# A nanobody interface on a Bacteroidota DUF6970 domain

The surface covered by this binder combines a short helical stretch, several strands and the neighbouring loops, and it mixes charged, polar and hydrophobic side chains. It belongs to a DUF6970 domain-containing protein from Bacteroidota, and the binder is a 123-residue nanobody (VHH). Every structure and outcome described here comes from computation, and none has been measured.

Target sequence, possibly one domain of the protein: MKKVIVLIIFYTLLFSGCEKNNYDAPGCIKDKIREFTKTVICDSGASVSLYILNGKNVYVFSDGSCGADLGAAVYSEDCYSLGFLGGITGNTIIQGVKFYDKADFVKRIWKN

Starting nanobody sequence: QVKLEESGGGSVQAGGSLRLSCAASGHIYSIYIGGWFRQVPGKEREGVARILSSTGKTWYADSVRDRFTISQDNAKNTVYLQMNSLKLEDTAIYYCTLRGFFSRDPNSMEVVWGQGTQVTVSS

Predicted complex (target, then binder):
């Protein structure tokens, strides 16, 4: 019994390290997050967030506010571009609606 | 429709320099972010440098900081990577990437990648 208890504890400790940098997102979105977080331009204020728009998961990759004309790319859970918020035009429209009026924030997946 | 043409790769001895160019052709409304990535076969692709087109703000991987310089010529839709003091570990395939608006739809931001150019550093 003592040897079995020690093995269970040891396995539990080993598995706790395997979830590091494992984002709660579809596989193609996880890949985009890993690339984004390694190469962000702003030292702080960048983020990746999950929203619901028209009953579907959408992912907002905000570049932060360290420069003029920054904005956020919006992707479907299948990694299709749905549009770009902010930028030079100050765009607020995704799929024909004002994004922040119609989309429901779910969670912040990553921020710096 | 938008194509990236990388050039300036090749072989060089350690301590040498190379300048990579990435010229975008096709219909380009505006460029948002230019960048360079590299990949050693069998390893994950890693970011090298990025530049915000509007302000010229740059980012560098720690492994290349102070040796590599990213720059741009917006009139030519071209991004450059000046690579100085090259090391054996800089040997990789280098990929240009652009994020931008490549159509008249101001809500459609796209990412395009180059085909890659080999950089080989020898002792």
């Amino acid at each position: 019994m003592k040897k079995v208890i020690v093995l269970i504890i040891f396995y539990t400790l080993l598995f706790s390290g395997c979830e590091k940098n494992n984002y709660d997102a579809p596989g193609c979105i996880k890949d985009k997050i890993r690339e984004f977080t390694k190469t962000v331009i702003c030292d702080s204020g960048a983020s990746v967030s999950l929203y619901i728009l028209n009953g579907k998961n959408v992912y907002v990759f905000s570049d932060g506010s360290c420069g003029a004309d920054l904005g956020a790319a919006v992707y479907s859970e299948d990694c299709y571009s749905l549009g770009f918020l902010g930028g030079i035009t100050g765009n607020t429209i995704i799929q024909g609606v004002k994004f922040y009026d119609k989309a429901d924030f779910v969670k912040r997946i990553w921020k710096n | 429709q938008v194509k990236l043409e990388e050039s300036g790769g090749g072989s060089v001895q350690a301590g040498g320099s190379l300048r990579l160019s990435c010229a975008a052709s096709g219909h380009i409304y505006s460029i948002y972010i230019g960048g360079w990535f590299r990949q050693v076969p069998g390893k994950e692709r890693e970011g090298v440098a990025r530049i915000l087109s509007s302000t010229g703000k740059t980012w560098y991987a720690d492994s290349v900081r102070d040796r590599f310089t990213i720059s741009q010529d917006n009139a030519k839709n071209t991004v450059y990577l000046q690579m100085n003091s090259l090391k054996l570990e800089d040997t990789a395939i280098y990929y240009c990437t652009l994020r931008g608006f490549f159509s008249r739809d101001p809500n459609s931001m796209e990412v395009v990648w180059g085909q890659g150019t080999q950089v080989t550093v020898s002792s």

Residues are numbered sequentially along each chain, without an antibody numbering scheme. Each step mutates the current lead, meaning the best nanobody so far, and is compared with it.

In the starting model, CDR1 and CDR2 face the target's Ile41 and its loop around Asp69 and Leu70. CDR3 reaches the target's Asp63 and Phe84, while framework residues meet the target's helical Glu35, Lys38 and Thr39.

## CDR1 and CDR3 across the target face

In step 1, the Ile31Pro variant is predicted to be far less able to bind the target. Binder Ile31, in CDR1, has no stable contact to lose, yet with proline the complex cannot be modelled reliably. Proline restricts the backbone and may disturb the loop, although the contacts offer no explanation. The starting design remains the current lead.

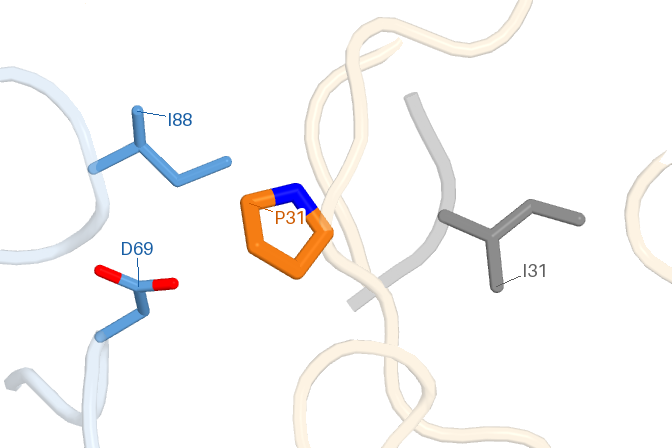
Ile31Pro, overlaid on the earlier design's pose near target Asp69 and Ile88, with the old side chain in gray, the new one in orange and target residues in blue. Dashes in these pictures mark polar contacts in a single prediction; the discussion ignores those that don't recur across predictions.

In step 2, with Ile31Pro and Phe102Gly introduced together, the predicted affinity rises sharply. Neither original residue touches the target consistently. Pro31 now rests against target Asp69, Gly102 in CDR3 grazes target Phe84, and the nanobody settles into a different pose. Binder Tyr32 gives up its hydrogen bonds to target Asp63 and the Gly71 backbone, along with its contact with target Phe84. In exchange, binder Arg99 lies against target Phe36 and hydrogen-bonds to the side chain and backbone of target Thr39.

Since proline alone fares badly, the glycine appears necessary for this gain, perhaps because it removes bulk and lets CDR3 bend. Glycine is not tested alone, so the proline's share is unknown. Both mutations are carried forward.

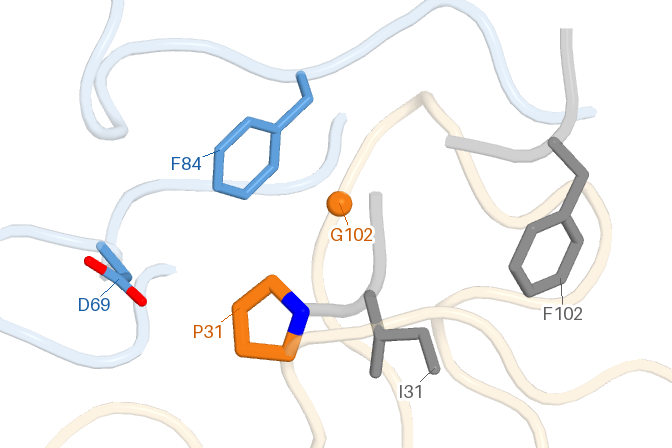
Ile31Pro and Phe102Gly, shown with target Asp69 and Phe84.

In step 3, the Arg99Tyr variant seems, in the model, to bind far less strongly than the current lead. In CDR3, Arg99 combines its contacts at target Phe36 and Thr39 with a salt bridge to target Asp63. Tyrosine yields no dependable placement of the nanobody, plausibly because a neutral ring cannot replace a flexible, charged group that donates hydrogen bonds in several directions. Arginine stays.

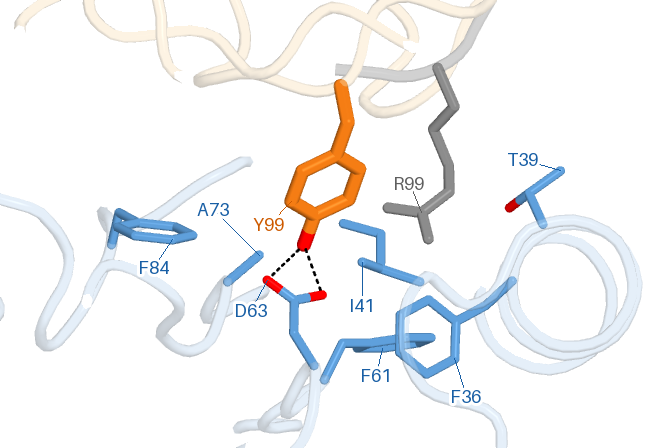
Arg99Tyr amid target Phe36, Thr39, Ile41, Phe61, Asp63, Ala73 and Phe84.

In step 4, the Val111Ile variant is expected to associate with the target more readily than the current lead. Binder Val111, late in CDR3, touches target Glu35, whereas isoleucine spans both Glu35 and Thr39. Binder Phe101 also gains a contact with target Asp63. The extra carbon probably fills space along the helix while preserving valine's branched shape. This variant becomes the current lead.

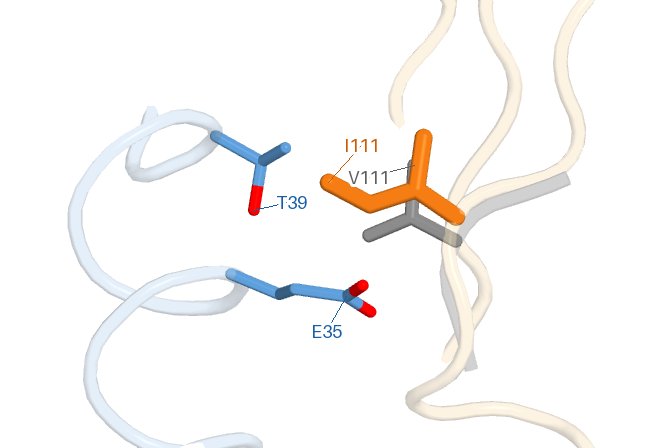
Val111Ile beside target Glu35 and Thr39.

## The loops facing target Asp69, Phe84 and Thr39

In step 5, Ser54Thr weakens predicted binding. Binder Ser54, in CDR2, hydrogen-bonds to target Asp69. Threonine merely leans on that residue, and binder Phe101 loses its contact with target Asp63. Threonine still has a hydroxyl, so its added branch may prevent the orientation that the bond requires. Serine is retained.

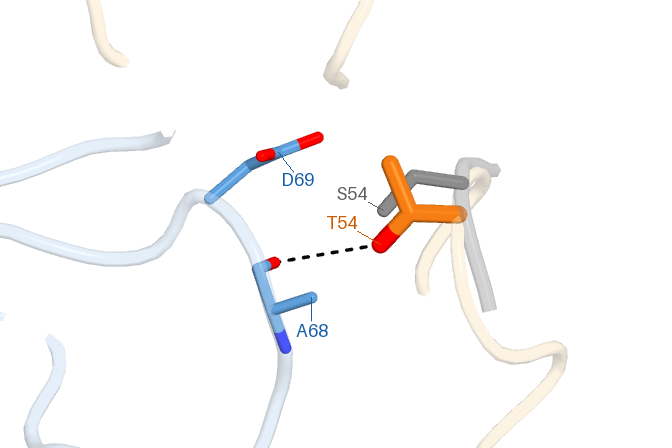
Ser54Thr next to target Ala68 and Asp69.

In step 6, the Gly102Asn variant is predicted to be much less able to bind. Binder Gly102 only brushes target Phe84, but asparagine leaves the model without a credible bound arrangement. The position may lack room for a side chain, or may need a backbone conformation that glycine adopts most easily. The current lead is unchanged.

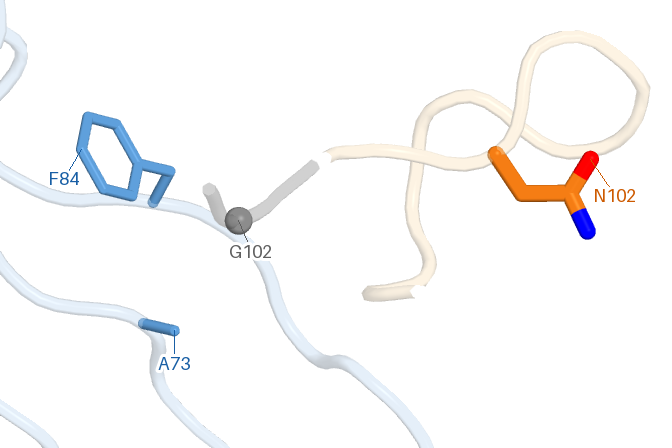
Gly102Asn, superimposed on the earlier design's pose, with target Ala73 and Phe84.

In step 7, with Arg99Lys introduced, the computed affinity falls steeply. Lysine preserves the positive charge that pairs with target Asp63, yet no reliable pose emerges. Taken with the tyrosine result, this suggests a need for arginine's broad guanidinium group, which lets one side chain engage both Asp63 and Thr39 on the target. The mutation is discarded.

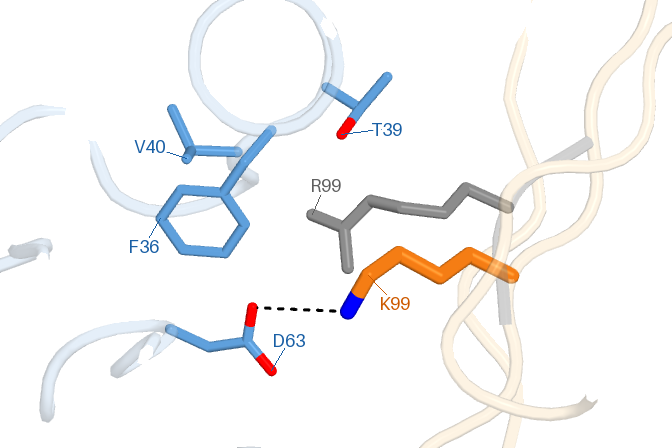
Arg99Lys with target Phe36, Thr39, Val40 and Asp63.

In step 8, the variant carrying Ile33Leu and Ser103His appears, by prediction, to bind far less strongly than the current lead. Binder Ile33 in CDR1 sits against target Ile41, and Ser103 in CDR3 against target Phe84. The double variant cannot be placed with confidence. Altered branching at position 33 or a bulky ring at position 103 could each spoil a close fit, and this step cannot separate them. Neither is kept.

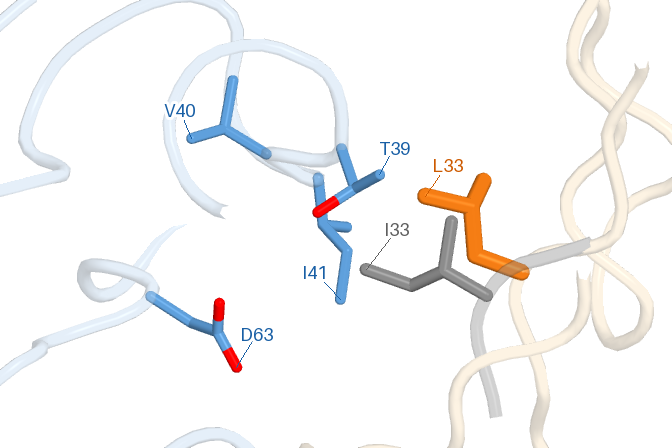
Ile33Leu near target Thr39, Val40, Ile41 and Asp63.

## CDR2 against target Lys38 to Ile41 and Leu70

In step 9, the Ile51Leu variant is expected to associate less readily than the current lead. Either residue at this CDR2 position makes only marginal contact with target Ile41, so the differences lie elsewhere. Binder Leu52 gains a contact with target Ile41, while binder Arg99 loses its hydrogen bond to the backbone of target Thr39. Leucine's shape may nudge the surrounding structure at the expense of that bond. Isoleucine remains.

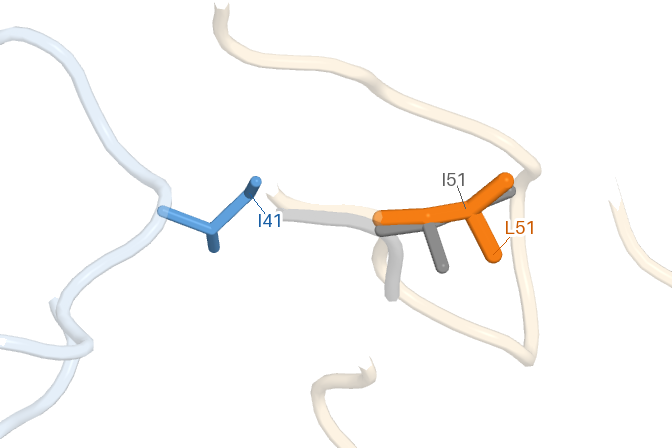
Ile51Leu and target Ile41.

In step 10, Arg50Gln greatly weakens predicted binding. Binder Arg50, at the start of CDR2, lies over target Thr39 and hydrogen-bonds to the backbone of target Lys38 and Val40. With glutamine, the model finds no convincing complex. Backbone carbonyls left exposed at the end of a helix suit a positively charged donor, and glutamine, being shorter and neutral, probably cannot serve them in the same way. The current lead stands.

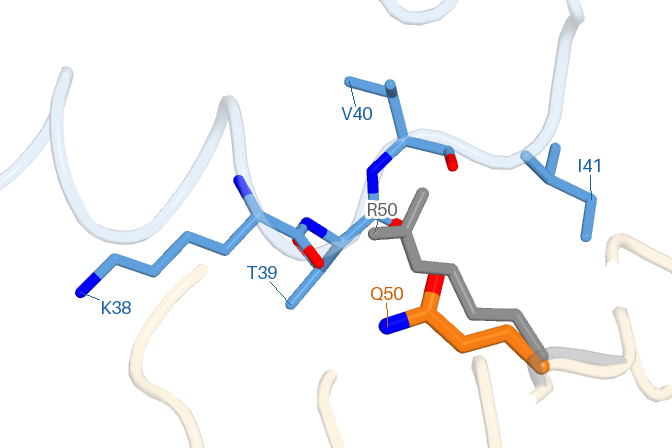
Arg50Gln, laid over the earlier design's pose, with target Lys38, Thr39, Val40 and Ile41.

In step 11, the Leu52Trp variant is predicted to be far less able to bind. Binder Leu52 makes a hydrophobic contact with target Leu70, and tryptophan gives no trustworthy pose. Both side chains are hydrophobic, so the likelier difficulty is fitting a large, rigid indole into the space leucine occupies. Leucine is retained.

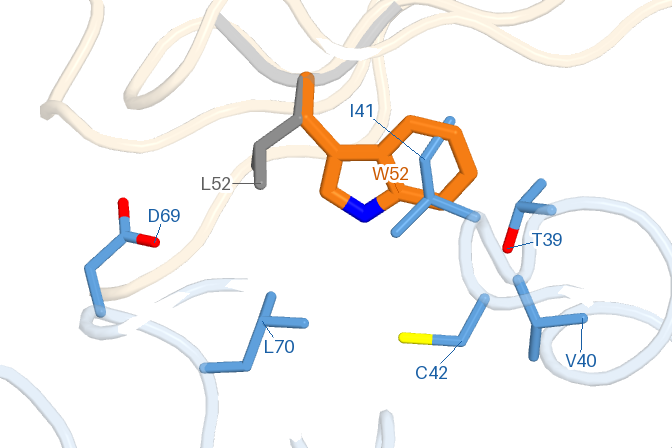
Leu52Trp, overlaid on the earlier design's pose, among target Thr39, Val40, Ile41, Cys42, Asp69 and Leu70.

In step 12, with Arg50Leu introduced, the modelled affinity drops sharply. Leucine preserves the contact with target Thr39, but its side chain cannot hydrogen-bond to the backbone of target Lys38 and Val40. The nanobody moves, bringing its framework Phe37 against target Thr39 and its Glu110 into a salt bridge with target Lys32. These new contacts evidently do not compensate. As with glutamine, the result points to arginine's reach and hydrogen bonding, and Arg50 stays.

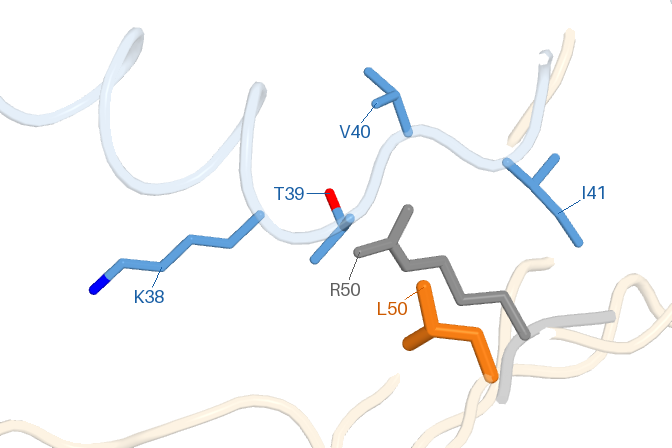
Arg50Leu facing target Lys38, Thr39, Val40 and Ile41.

## CDR3 between target Phe84 and the helix

In step 13, the Phe101Ile variant seems, in the model, to bind more strongly than the current lead. Binder Phe101 touches target Asp63, Leu70 and Phe84. Isoleucine keeps the hydrophobic partners, Leu70 and Phe84, and withdraws from Asp63, while binder Met109 loses a contact with target Phe61. The lost contacts do not themselves explain a gain. A smaller aliphatic group may fit the patch better and crowd the acidic residue less. This variant becomes the current lead.

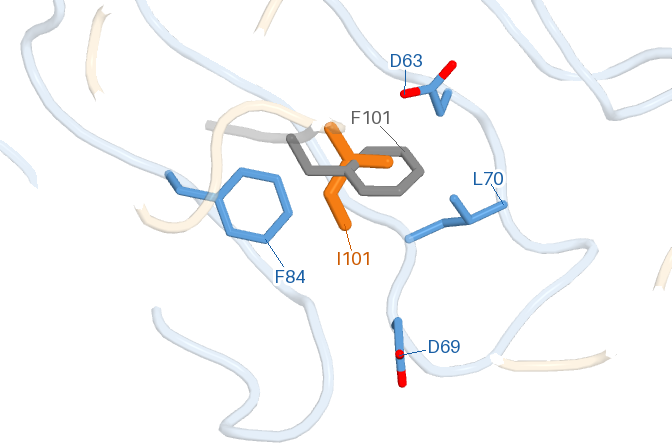
Phe101Ile with target Asp63, Asp69, Leu70 and Phe84.

In step 14, the variant with Ser103Leu and Ile111His is expected to associate far less readily than the current lead. Binder Ser103 adjoins target Phe84, and Ile111 covers target Glu35 and Thr39. After the paired change, no binding mode is well supported. This is the second unfavorable variant with a larger residue at position 103, but both carry another mutation, and here the polar ring at position 111 could equally be responsible. Neither mutation is adopted.

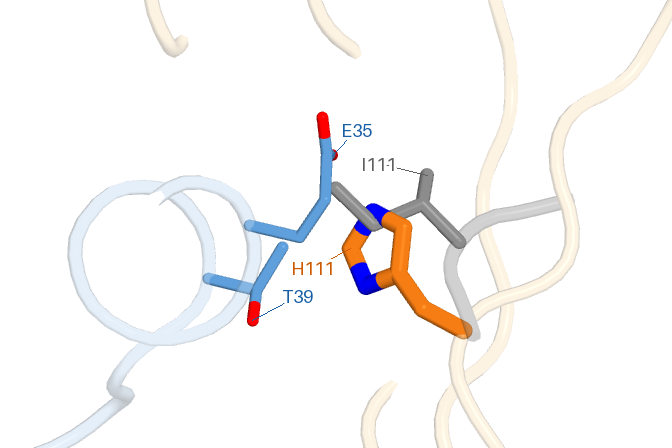
Ile111His beside target Glu35 and Thr39.

In step 15, Arg99Lys together with Ile101Leu greatly weakens predicted binding. The pair alters both the binder's link to target Thr39 and Asp63 and its hydrophobic contact with target Leu70 and Phe84, and the resulting pose is unreliable. Lysine alone has a comparable effect in step 7, so it could account for the whole loss. Little can be concluded about leucine at position 101, and the current lead is unchanged.

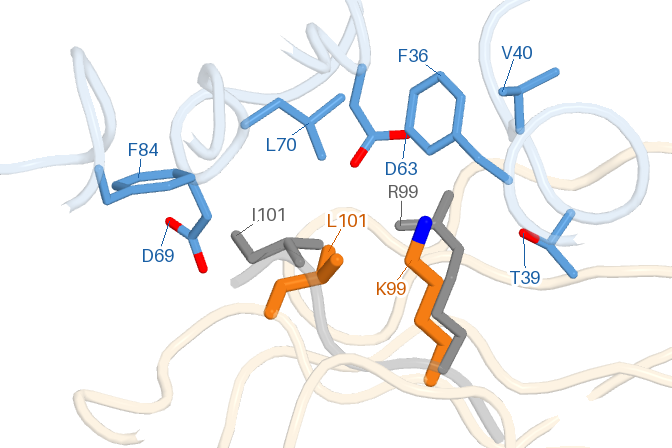
Arg99Lys and Ile101Leu, superimposed on the earlier design's pose, with target Phe36, Thr39, Val40, Asp63, Asp69, Leu70 and Phe84.

## CDR2 and CDR3 along the target's loops and helix

In step 16, the Lys57Pro variant is predicted to be about as able to bind as the current lead. Binder Lys57, in CDR2, touches target Ile41 and Cys66 and forms a salt bridge with target Asp43. Proline retains only the Cys66 contact. The salt bridge may therefore contribute little, as is common for ion pairs exposed to water, or proline's rigidity may offset its loss. With no clear gain, lysine stays.

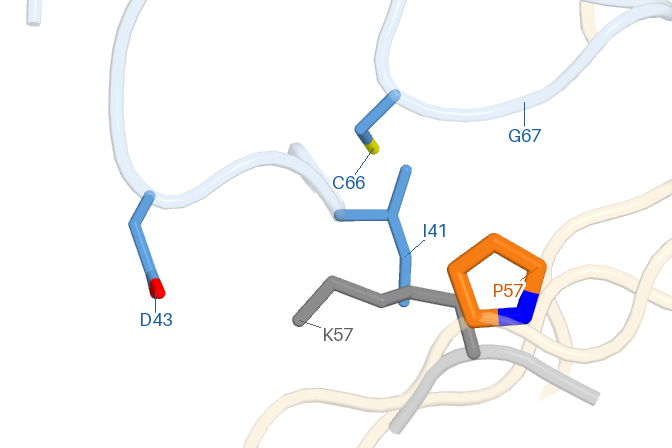
Lys57Pro near target Ile41, Asp43, Cys66 and Gly67.

In step 17, with Gly102Gln and Ile111Gln introduced, the predicted affinity falls steeply. The mutations add a side chain where the binder skims target Phe84 and put a polar amide in place of the hydrocarbon against target Glu35 and Thr39. No dependable complex results. The outcome agrees with that of asparagine at position 102, although the change at position 111 may also contribute. Both are set aside.

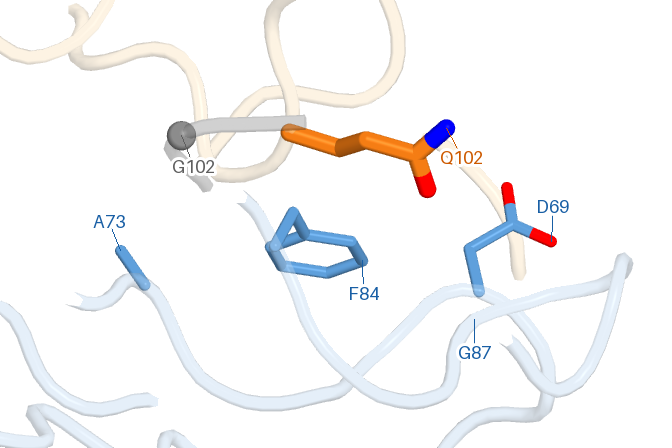
Gly102Gln, laid over the earlier design's pose, with target Asp69, Ala73, Phe84 and Gly87.

In step 18, the Ser54Ile variant appears, by prediction, to bind less strongly than the current lead. Isoleucine rests on target Asp69 and hydrogen-bonds to it through the binder's backbone, but the bond from the serine side chain is gone. Threonine and isoleucine both branch close to the backbone and both lose that bond, which suggests that a small, unbranched donor suits this site. Serine is kept.

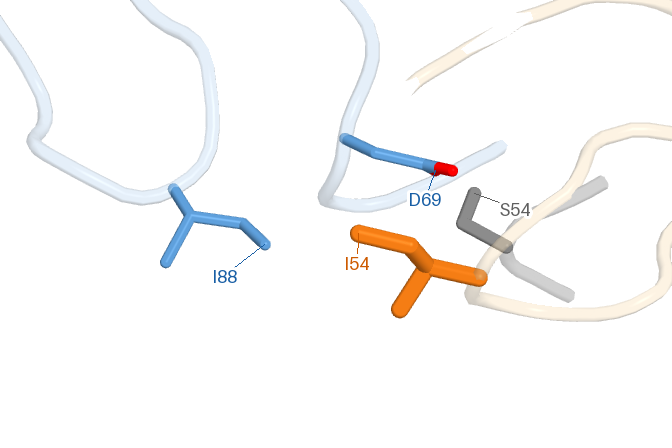
Ser54Ile with target Asp69 and Ile88.

In step 19, the Ile51Ser variant is expected to associate about as readily as the current lead. Serine, like isoleucine, makes only glancing contact with target Ile41. Because a small polar residue is tolerated here and leucine is unfavorable, the earlier loss probably reflects leucine's particular shape more than any need for isoleucine. The mutation is not carried forward.

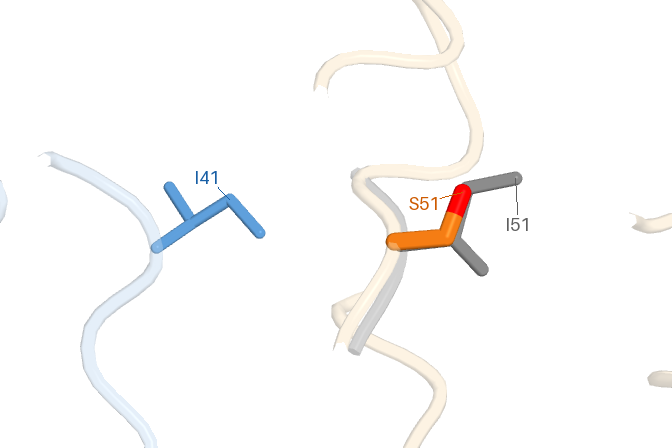
Ile51Ser and target Ile41.

## The interface as a whole

The best design is the one from step 13, which carries Ile31Pro, Phe101Ile, Phe102Gly and Val111Ile. It is predicted to bind far better than the starting nanobody, and its interface is modelled with confidence.

Final nanobody sequence: QVKLEESGGGSVQAGGSLRLSCAASGHIYSPYIGGWFRQVPGKEREGVARILSSTGKTWYADSVRDRFTISQDNAKNTVYLQMNSLKLEDTAIYYCTLRGIGSRDPNSMEIVWGQGTQVTVSS

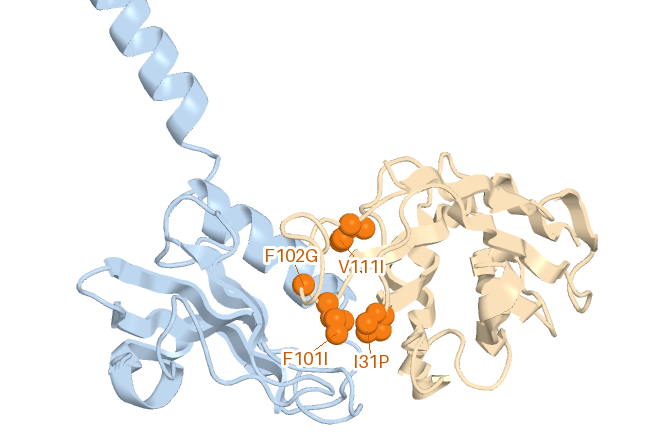
The whole final complex, with the target in pale blue, the binder in pale orange and the side chains that differ from the start as orange spheres.

The predictions favor a binder that holds the region around target Thr39 with arginines. Binder Arg50 bonds to the backbone of target Lys38 and Val40, while Arg99 links target Thr39 and Asp63. Every replacement tried at either position is strongly unfavorable, even lysine at position 99.

Around these anchors, the models favor medium-sized aliphatic side chains: Ile101 against target Leu70 and Phe84, Ile111 against target Glu35 and Thr39, and Leu52 against target Leu70. They also favor serine at binder position 54, bonded to target Asp69, and glycine at position 102. Binder Ile33 and Ser103 are sensible to retain, though neither is varied alone. Positions 51 and 57 allow some latitude, accepting serine and proline respectively.

The changes that the predictions disfavor include tryptophan at binder position 52, branched residues at 54, leucine at 51, a side chain at 102, and proline at 31 while Phe102 is still present.